Designing an antibody against ribosomal protein uL23

The target is bacterial uL23, a protein of the large ribosomal subunit. The site spans helices, a strand and loops, with aromatic side chains lying beside acidic ones.

Target sequence: MAQHLRTPQDVVEKFWFTERTNMLQEDEGRYAFKVDLRANKAQIKNAIESIFKVKVDNVRVMNVPGKIRRVRVRAGSTPHWKKAIVKLKPGYTIEF

Starting antibody Fv: VH: EVQLVESGGGLVKPGGSLRLSCAASGFTFSNYRMHWVRQTPEKRLEWVATISVGGKIKYFPDSVKGRFTISRDNAKNSLYLQMNSLRAEDTAVYYCARFDYDEENDNFIGLVVWGQGTTVTVSS VL: DIVMTQTPLSLSVTPGQPASISCKSSQRPQLPWLDKLLNWYLQKPGQSPQLLIYYVSNRFSGVPDRFSGSGSGTDFTLKISRVEAEDVGVYYCMQLRFSSETFGGGTKVEIK

Modelled complex:
């Protein structure tokens, strides 16, 4: 377990906002987040419940590999990142 | 050309009801979260309602919760605001607005496309 | 609820002079990146509001570079480096939440 993940804010980086994630929220009650690469499902669940005062039903995680890009004088890739899809228990929505 | 056109405003007595419409054109309406924002005679802007792309998830401030309902018909490219139990403080110009995202940078942009507004006056 | 407080309420500016508008939020957001969901709008006379700045400092497409935004936490500023006659109107800050918007009370900018 990573020692750097001391607060819920260390785990959850931001919402992942796309046209597809709006559909997930609408159709399935699921919310997409960018999370720390070191976070596991339990840490993500606890962080979301703490930050947003909700109850989480399940968490799915996937590592999203960086894209390889060739830019004029150098080649490189975008960073890897971890995506979490969080389903809330019935009756809960995320509010700010 | 991207366009939003509000209609249905008018004069109504306190306690009355009114239904506003917003016609969308020039874009794929069903891909966008939509908002209603009103402007009071004092020129304050106040958020009034939000509706998700499919119309299932709706949000309201406490000032209108329970009195106002938002809906959409994606087949008709139309957004609606049903206003009940109207009060003098609901007097405003009502705008519909399209919410845009910056997908390249994973950010919200905000209310980018606004209609011209429709005026609602609640007076005895 | 969040309250967005703008100062000043009105501003009379000699053309070509700078202007500065402050926006303060009553509440720090739960996550640090949420305070960056701060926009500026201009409503010119007889028009609907138009987006100037989003995400604190990003100029929207077509907005002149004399407009700049800055700030963090609860304190935000819009600057106009050289006010022109076309900049007249009411300026609003707005903080985005996931599902809602909170606008500042507005700052009227006019030419002396």
């Amino acid at each position: 377990m990573a020692q750097h993940l001391r607060t819920p804010q260390d785990v959850v980086e931001k919402f992942w906002f796309t046209e597809r994630t709006n559909m997930l929220q609408e159709d399935e009650g699921r919310y997409a987040f960018k999370v720390d690469l070191r976070a596991n499902k339990a840490q993500i669940k606890n962080a979301i419940e703490s930050i947003f005062k909700v109850k989480v039903d399940n968490v799915r995680v996937m590592n999203v590999p960086g894209k390889i890009r060739r830019v004029r004088v150098r080649a490189g890739s975008t960073p890897h990142w971890k995506k979490a899809i969080v389903k809330l228990k019935p009756g809960y929505t995320i509010e700010f | 050309e991207v366009q939003l056109v509000e209609s249905g405003g008018g004069l109504v007595k306190p306690g009355g009801s009114l239904r506003l419409s917003c016609a969308a054109s020039g874009f794929t309406f069903s891909n966008y979260r939509m908002h209603w924002v009103r402007q009071t005679p004092e020129k304050r802007l106040e958020w009034v309602a939000t509706i998700s792309v499919g119309g299932k998830i709706k949000y309201f401030p406490d000032s209108v919760k329970g009195r106002f309902t938002i809906s959409r018909d994606n087949a008709k490219n139309s957004l609606y605001l049903q206003m009940n139990s109207l009060r003098a403080e609901d007097t405003a110009v009502y705008y519909c607005a399209r919410f845009d995202y910056d997908e390249e940078n994973d950010n919200f942009i905000g209310l980018v496309v606004w209609g011209q507004g429709t005026t609602v006056t609640v007076s005895s | 609820d969040i309250v967005m407080t703008q100062t000043p309420l009105s501003l009379s500016v000699t053309p070509g002079q700078p202007a500065s508008i402050s926006c303060k939020s009553s509440q720090r957001p739960q996550l640090p990146w949420l305070d960056k969901l701060l926009n500026w709008y201009l409503q010119k006379p007889g028009q609907s509001p138009q987006l100037l700045i989003y995400y604190v400092s990003n100029r929207f497409s077509g907005v002149p570079d004399r407009f700049s935004g800055s700030g963090s936490g609860t304190d935000f500023t819009l600057k106009i480096s050289r006010v022109e006659a076309e900049d007249v109107g009411v300026y609003y800050c707005m903080q985005l939440r996931f599902s809602s918007e909170t606008f500042g009370g507005g700052t009227k900018v006019e030419i002396k």

The structures and binding outcomes here are all computed predictions, not measurements. Numbering runs sequentially along each chain. Antibody residues are marked VH or VL, and unmarked residues belong to the target.

At the start, VH CDR2 meets the acidic E26 and D27, VH CDR3 lies against W16 and F17, and the VL loops cover F15, F17 and F96. Each candidate is built from the running best and compared with it.

Could VH G54K with VL W33I boost affinity? No, predicted binding stays level. The lysine adds packing and a salt bridge to D27 where glycine only grazed E26. The isoleucine, however, loses the tryptophan's contacts with F15 and F17 and its hydrogen bond to the E13 backbone. Gain and loss may cancel, and neither swap is kept.

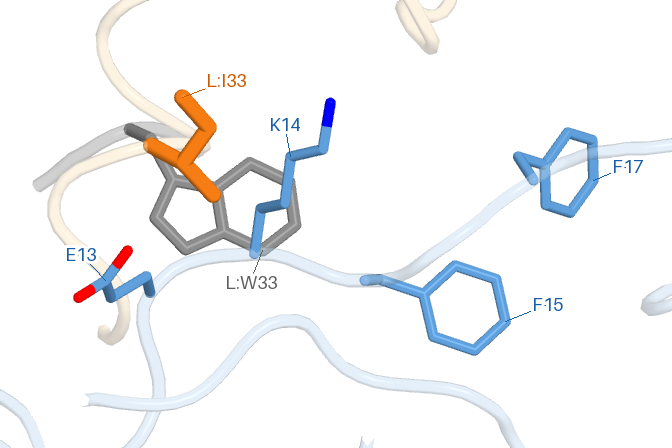
VL W33I beside target E13, K14, F15 and F17, with the old side chain gray, the new one orange and the target residues blue. These views use one predicted model apiece and draw its polar contacts as dashes; the text follows the consensus of the predictions, so the two can differ.

Do VH F108W and VL W33K improve, impair or maintain binding? They likely impair it and are dropped. Both original rings rest on F17. The candidate cannot be placed reliably on the target, so there are no new contacts to explain the loss.

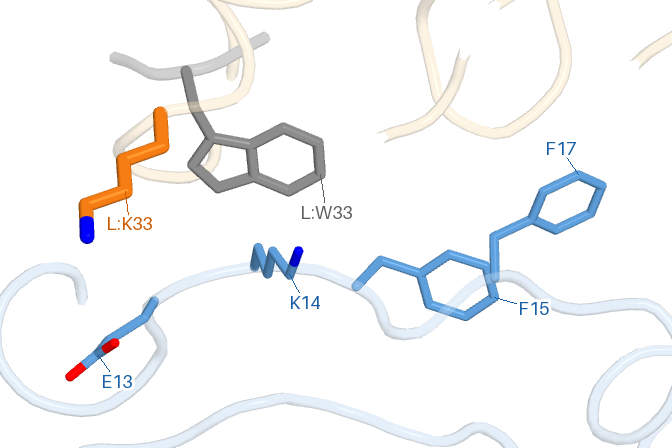
VL W33K with target E13, K14, F15 and F17.

Would VH F99N and VH D106G strengthen the grip? Yes, binding is predicted to improve, and this becomes the running best. VH 99 makes no stable contact either way. At VH 106, aspartate leaned on W16, whereas glycine hydrogen-bonds through its backbone to K14 and to the F17 backbone. Losing the side chain may let the loop settle closer, though either swap could contribute.

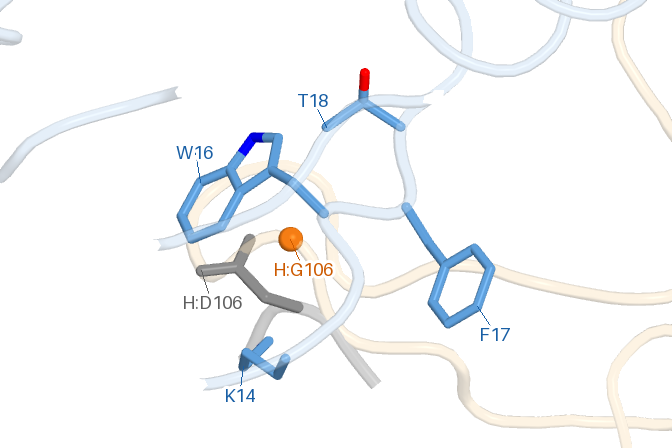
VH D106G with target K14, W16, F17 and T18.

Do VL R97A and VL S100I compromise binding? No, the modelled result about matches the running best, which stays. Alanine gives up most of the arginine's contact with F96, and isoleucine loses the serine's faint touch there. VL L96 now packs against that ring, perhaps compensating.

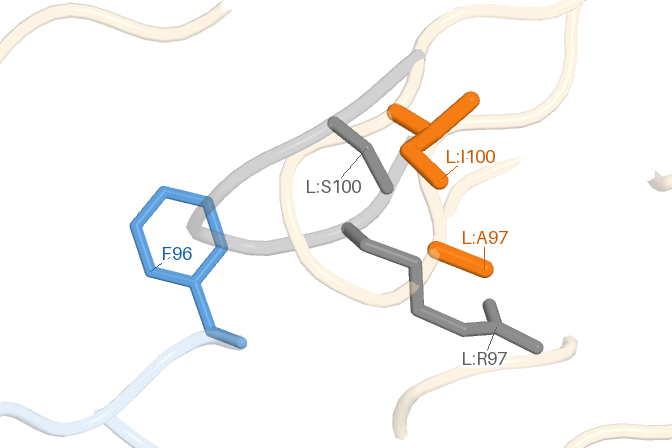
VL R97A and VL S100I with target F96.

Does a candidate with VH G54K and VH F108S lose or gain affinity? It makes a large predicted gain, and both swaps carry forward. The lysine keeps the glycine's backbone hydrogen bond to E26, lies against E26 and D27, and forms a salt bridge with D27, a natural match for an acidic patch. The serine still touches F17, and VH R33 now reaches F17 and N22, possibly using room the phenylalanine vacates. The credit cannot be divided between the swaps.

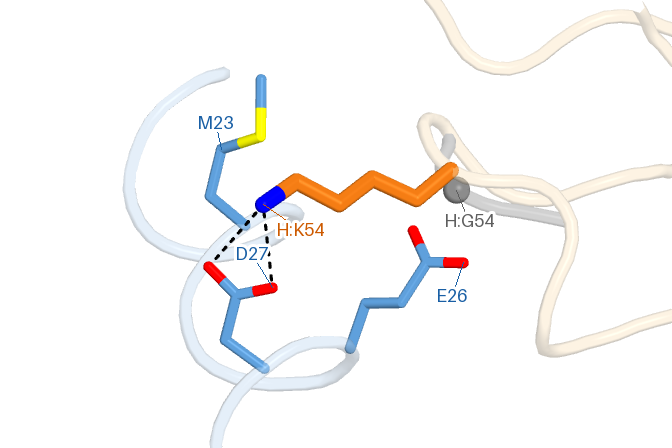
VH G54K with target M23, E26 and D27.

Could VH N31E and VH V53L boost binding? Yes, they likely do, giving a new running best. Leucine keeps the valine's contacts with N22, M23 and E26, while VH K54 gains M23 and VH Y59 hydrogen-bonds to Q25. Glutamate trades the asparagine's hydrogen bond to E19 for a close approach of like charges, which looks unfavorable. Better seating of VH CDR2 may outweigh that cost.

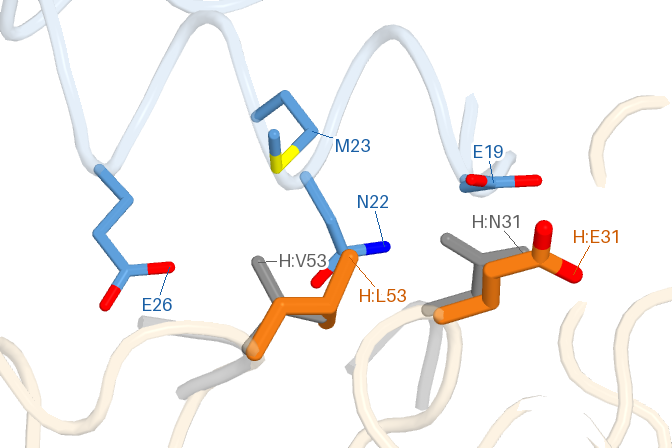
VH V53L and VH N31E with target E19, N22, M23 and E26.

Is binding improved, impaired or maintained by VH S52R and VH I57F? It is likely impaired badly, and the pair is discarded. Arginine loses the serine's hydrogen bond to E26 and reaches the backbone of I94 and F96. Phenylalanine exchanges the isoleucine's Q25 contact for T93. VH K54 also stops packing against M23 and D27, suggesting that the added bulk displaces the loop.

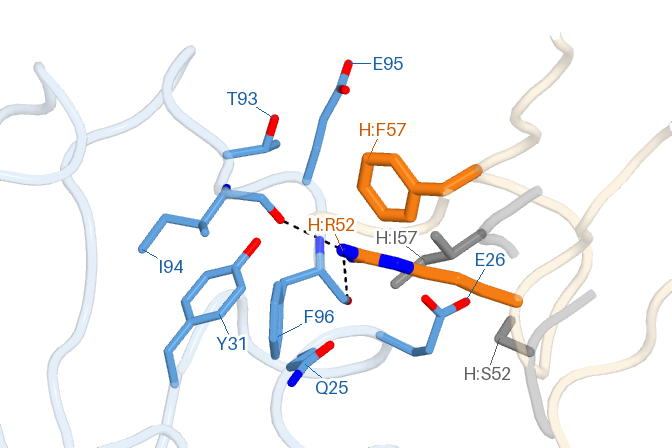
VH S52R and VH I57F with target Q25, E26, T93, I94 and F96.

Would VH E31H and VH E103W tighten the hold on the target? No, the predicted grip weakens, so both glutamates stay. The swaps remove negative charges near E19, and histidine adds a hydrogen bond to it. Tryptophan keeps the T18 contact but loses the glutamate's hydrogen bond to the E19 backbone, which may matter more than the relief of repulsion.

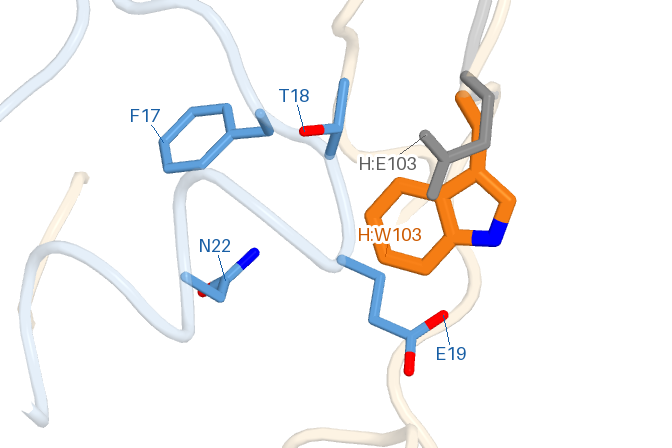
VH E103W with target F17, T18, E19 and N22.

Does pairing VH S52I with VL F98Y compromise binding? No, computed binding is about the same, and the running best stands. Isoleucine still sits against E26, without the serine's hydrogen bond. Tyrosine covers F15, F17 and F96 just as phenylalanine does, in keeping with their similar rings.

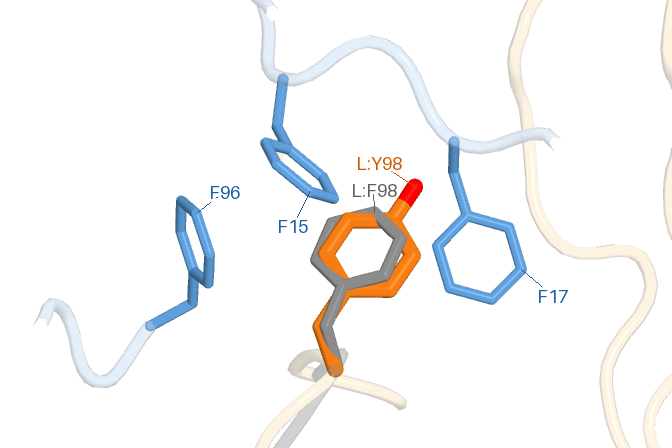
VL F98Y with target F15, F17 and F96.

Is affinity lost or gained with VH N105T and VL S99I? Predicted affinity falls sharply, and neither is kept. The asparagine's backbone bonded to K14, and the serine only brushed E95 and F96. Both replacements branch near the backbone and might strain their loops, but without a dependable model of the complex the cause is unknown.

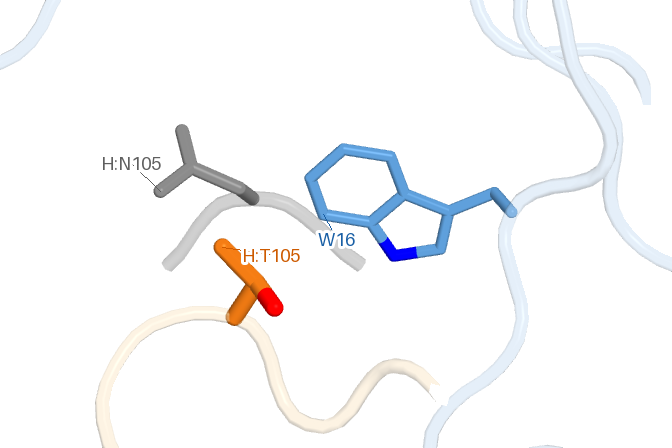
VH N105T with target W16.

Could VH L53K and VH N99L raise affinity? No, they likely reduce it and are set aside. Lysine forms a salt bridge with E19 but abandons the packing against N22 and M23. The new leucine presses on F17, which asparagine hardly reached. The lost packing may be worth more than either new contact.

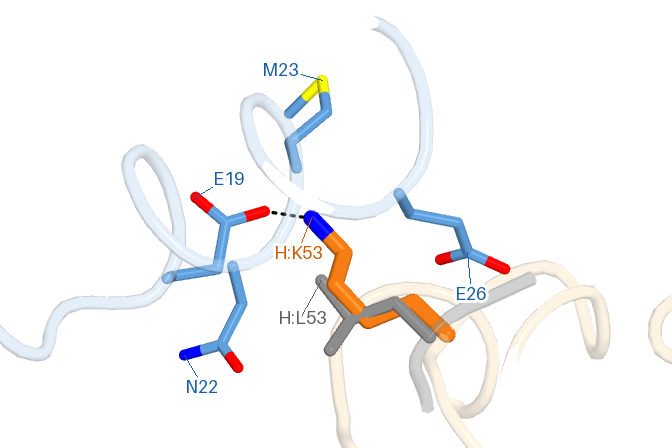
VH L53K with target E19, N22, M23 and E26.

Do VH G106D and VH S108F, which restore the starting residues, improve, impair or maintain binding? They likely impair it severely, so glycine and serine remain. Aspartate returns to W16 and forms a salt bridge with K67, but the glycine's backbone bonds to K14 and F17 vanish. Phenylalanine keeps the F17 contact and adds T18 and its own backbone bond to F17, while VH R33, VH Y101 and VH E103 lose contacts. Small residues here seem to help their neighbors fit.

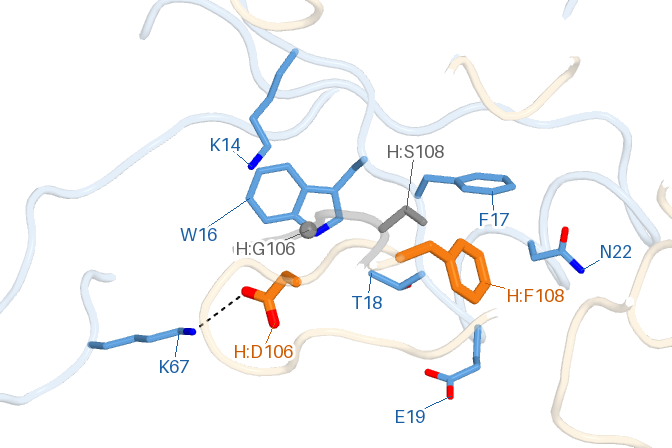
VH G106D and VH S108F with target K14, W16, F17, T18 and K67.

Would VH N105D and VL F98R strengthen the grip? No, the modelled grip weakens, and the running best is unchanged. Aspartate preserves the backbone bond to K14. Arginine retains the phenylalanine's aromatic partners and adds hydrogen bonds to Q25 and the F96 backbone, while VH R33 comes off F17. Placing a charge among nonpolar rings may cost more than those bonds return.

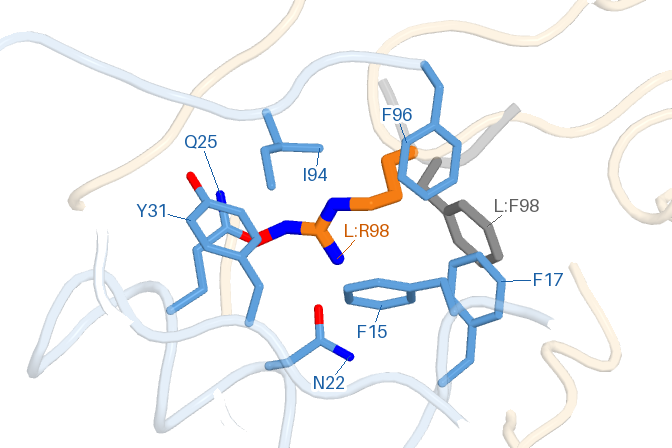
VL F98R with target F15, F17, Q25 and F96.

Do VL W33F and VL F98L compromise binding? No, they are predicted to match the running best, though neither is adopted. Phenylalanine holds K14 and F15 but lacks the tryptophan's reach to E13 and F96. Leucine still meets F15, F17 and F96. Both positions appear to tolerate a somewhat smaller hydrophobic side chain.

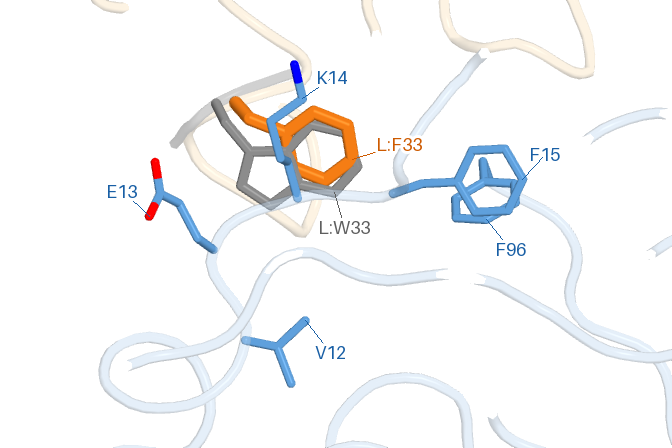
VL W33F with target E13, K14, F15 and F96.

Does the candidate with VH L53I and VL F98I lose or gain affinity? It is expected to lose affinity and is dropped. VH I53 keeps M23 but touches E19 in place of N22. VL I98 gains a backbone bond to F96 and loses F17. Since leucine is tolerated at both positions, shape probably matters as well as hydrophobicity, though either swap could be responsible.

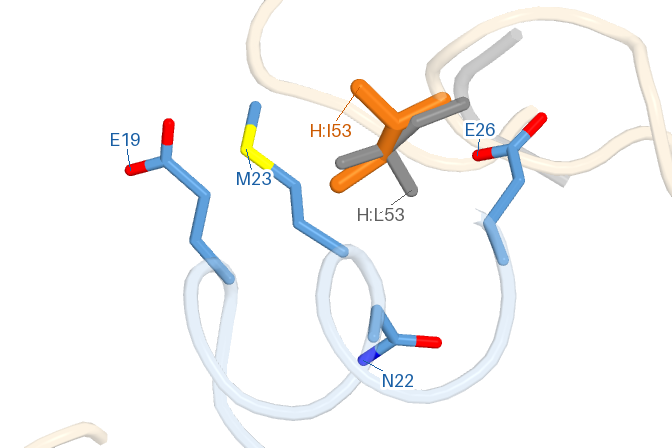
VH L53I with target E19, N22, M23 and E26.

Could VH N105D with VL K36R boost binding? No, it likely stays level, and the running best is retained. Aspartate keeps the asparagine's backbone bond to K14, and VL 36 has no lasting contact before or after. Because VH N105D is tolerated here, VL F98R is the likelier cause of the loss when those swaps are paired.

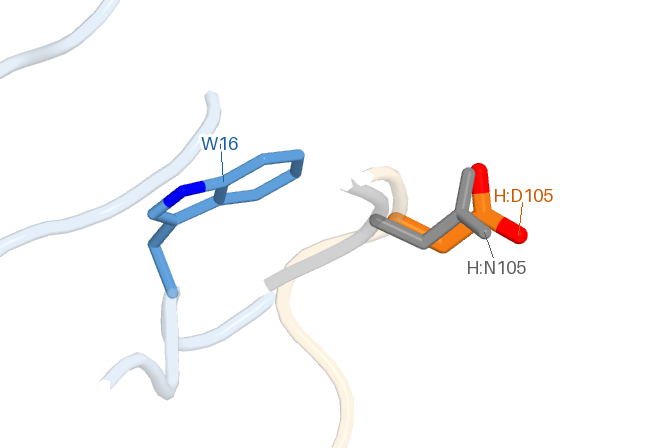
VH N105D with target W16.

The best design overall carries VH N31E, VH V53L, VH G54K, VH F99N, VH D106G and VH F108S, with VL unchanged. It is predicted to bind far better than the start, and its interface is modelled with confidence.

Final sequence: VH: EVQLVESGGGLVKPGGSLRLSCAASGFTFSEYRMHWVRQTPEKRLEWVATISLKGKIKYFPDSVKGRFTISRDNAKNSLYLQMNSLRAEDTAVYYCARNDYDEENGNSIGLVVWGQGTTVTVSS VL: DIVMTQTPLSLSVTPGQPASISCKSSQRPQLPWLDKLLNWYLQKPGQSPQLLIYYVSNRFSGVPDRFSGSGSGTDFTLKISRVEAEDVGVYYCMQLRFSSETFGGGTKVEIK

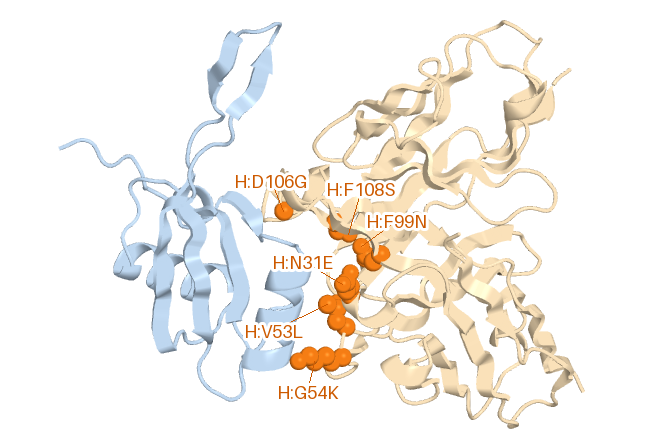
The final complex, with the target pale blue, the binder pale orange and side chains that differ from the start as orange spheres.

Along the target's acidic helix, the predictions favor leucine at VH 53 against N22 and M23, lysines at VH 54 and VH 56 beside D27, and a VH CDR2 backbone that hydrogen-bonds to E26. Near K14 and F17 they favor small residues, with glycine at VH 106 bonding through its backbone and serine at VH 108 sharing F17 with VH R33 and VH Y101. Glutamates at VH 31 and VH 103 are accepted despite nearby E19. The aromatic patch of F15, F17 and F96 suits hydrophobic partners: tryptophan or phenylalanine at VL 33, and phenylalanine, tyrosine or leucine at VL 98.

The predictions argue against enlarging VH 52 and VH 57 together, restoring larger residues at VH 106 and VH 108, or combining VH N105T with VL S99I. Candidates with a positive charge at VH 53, VL 33 or VL 98 also fare worse, although paired swaps leave individual blame uncertain. On this surface, a new salt bridge or hydrogen bond is no assurance of better predicted binding when it comes at the expense of existing packing.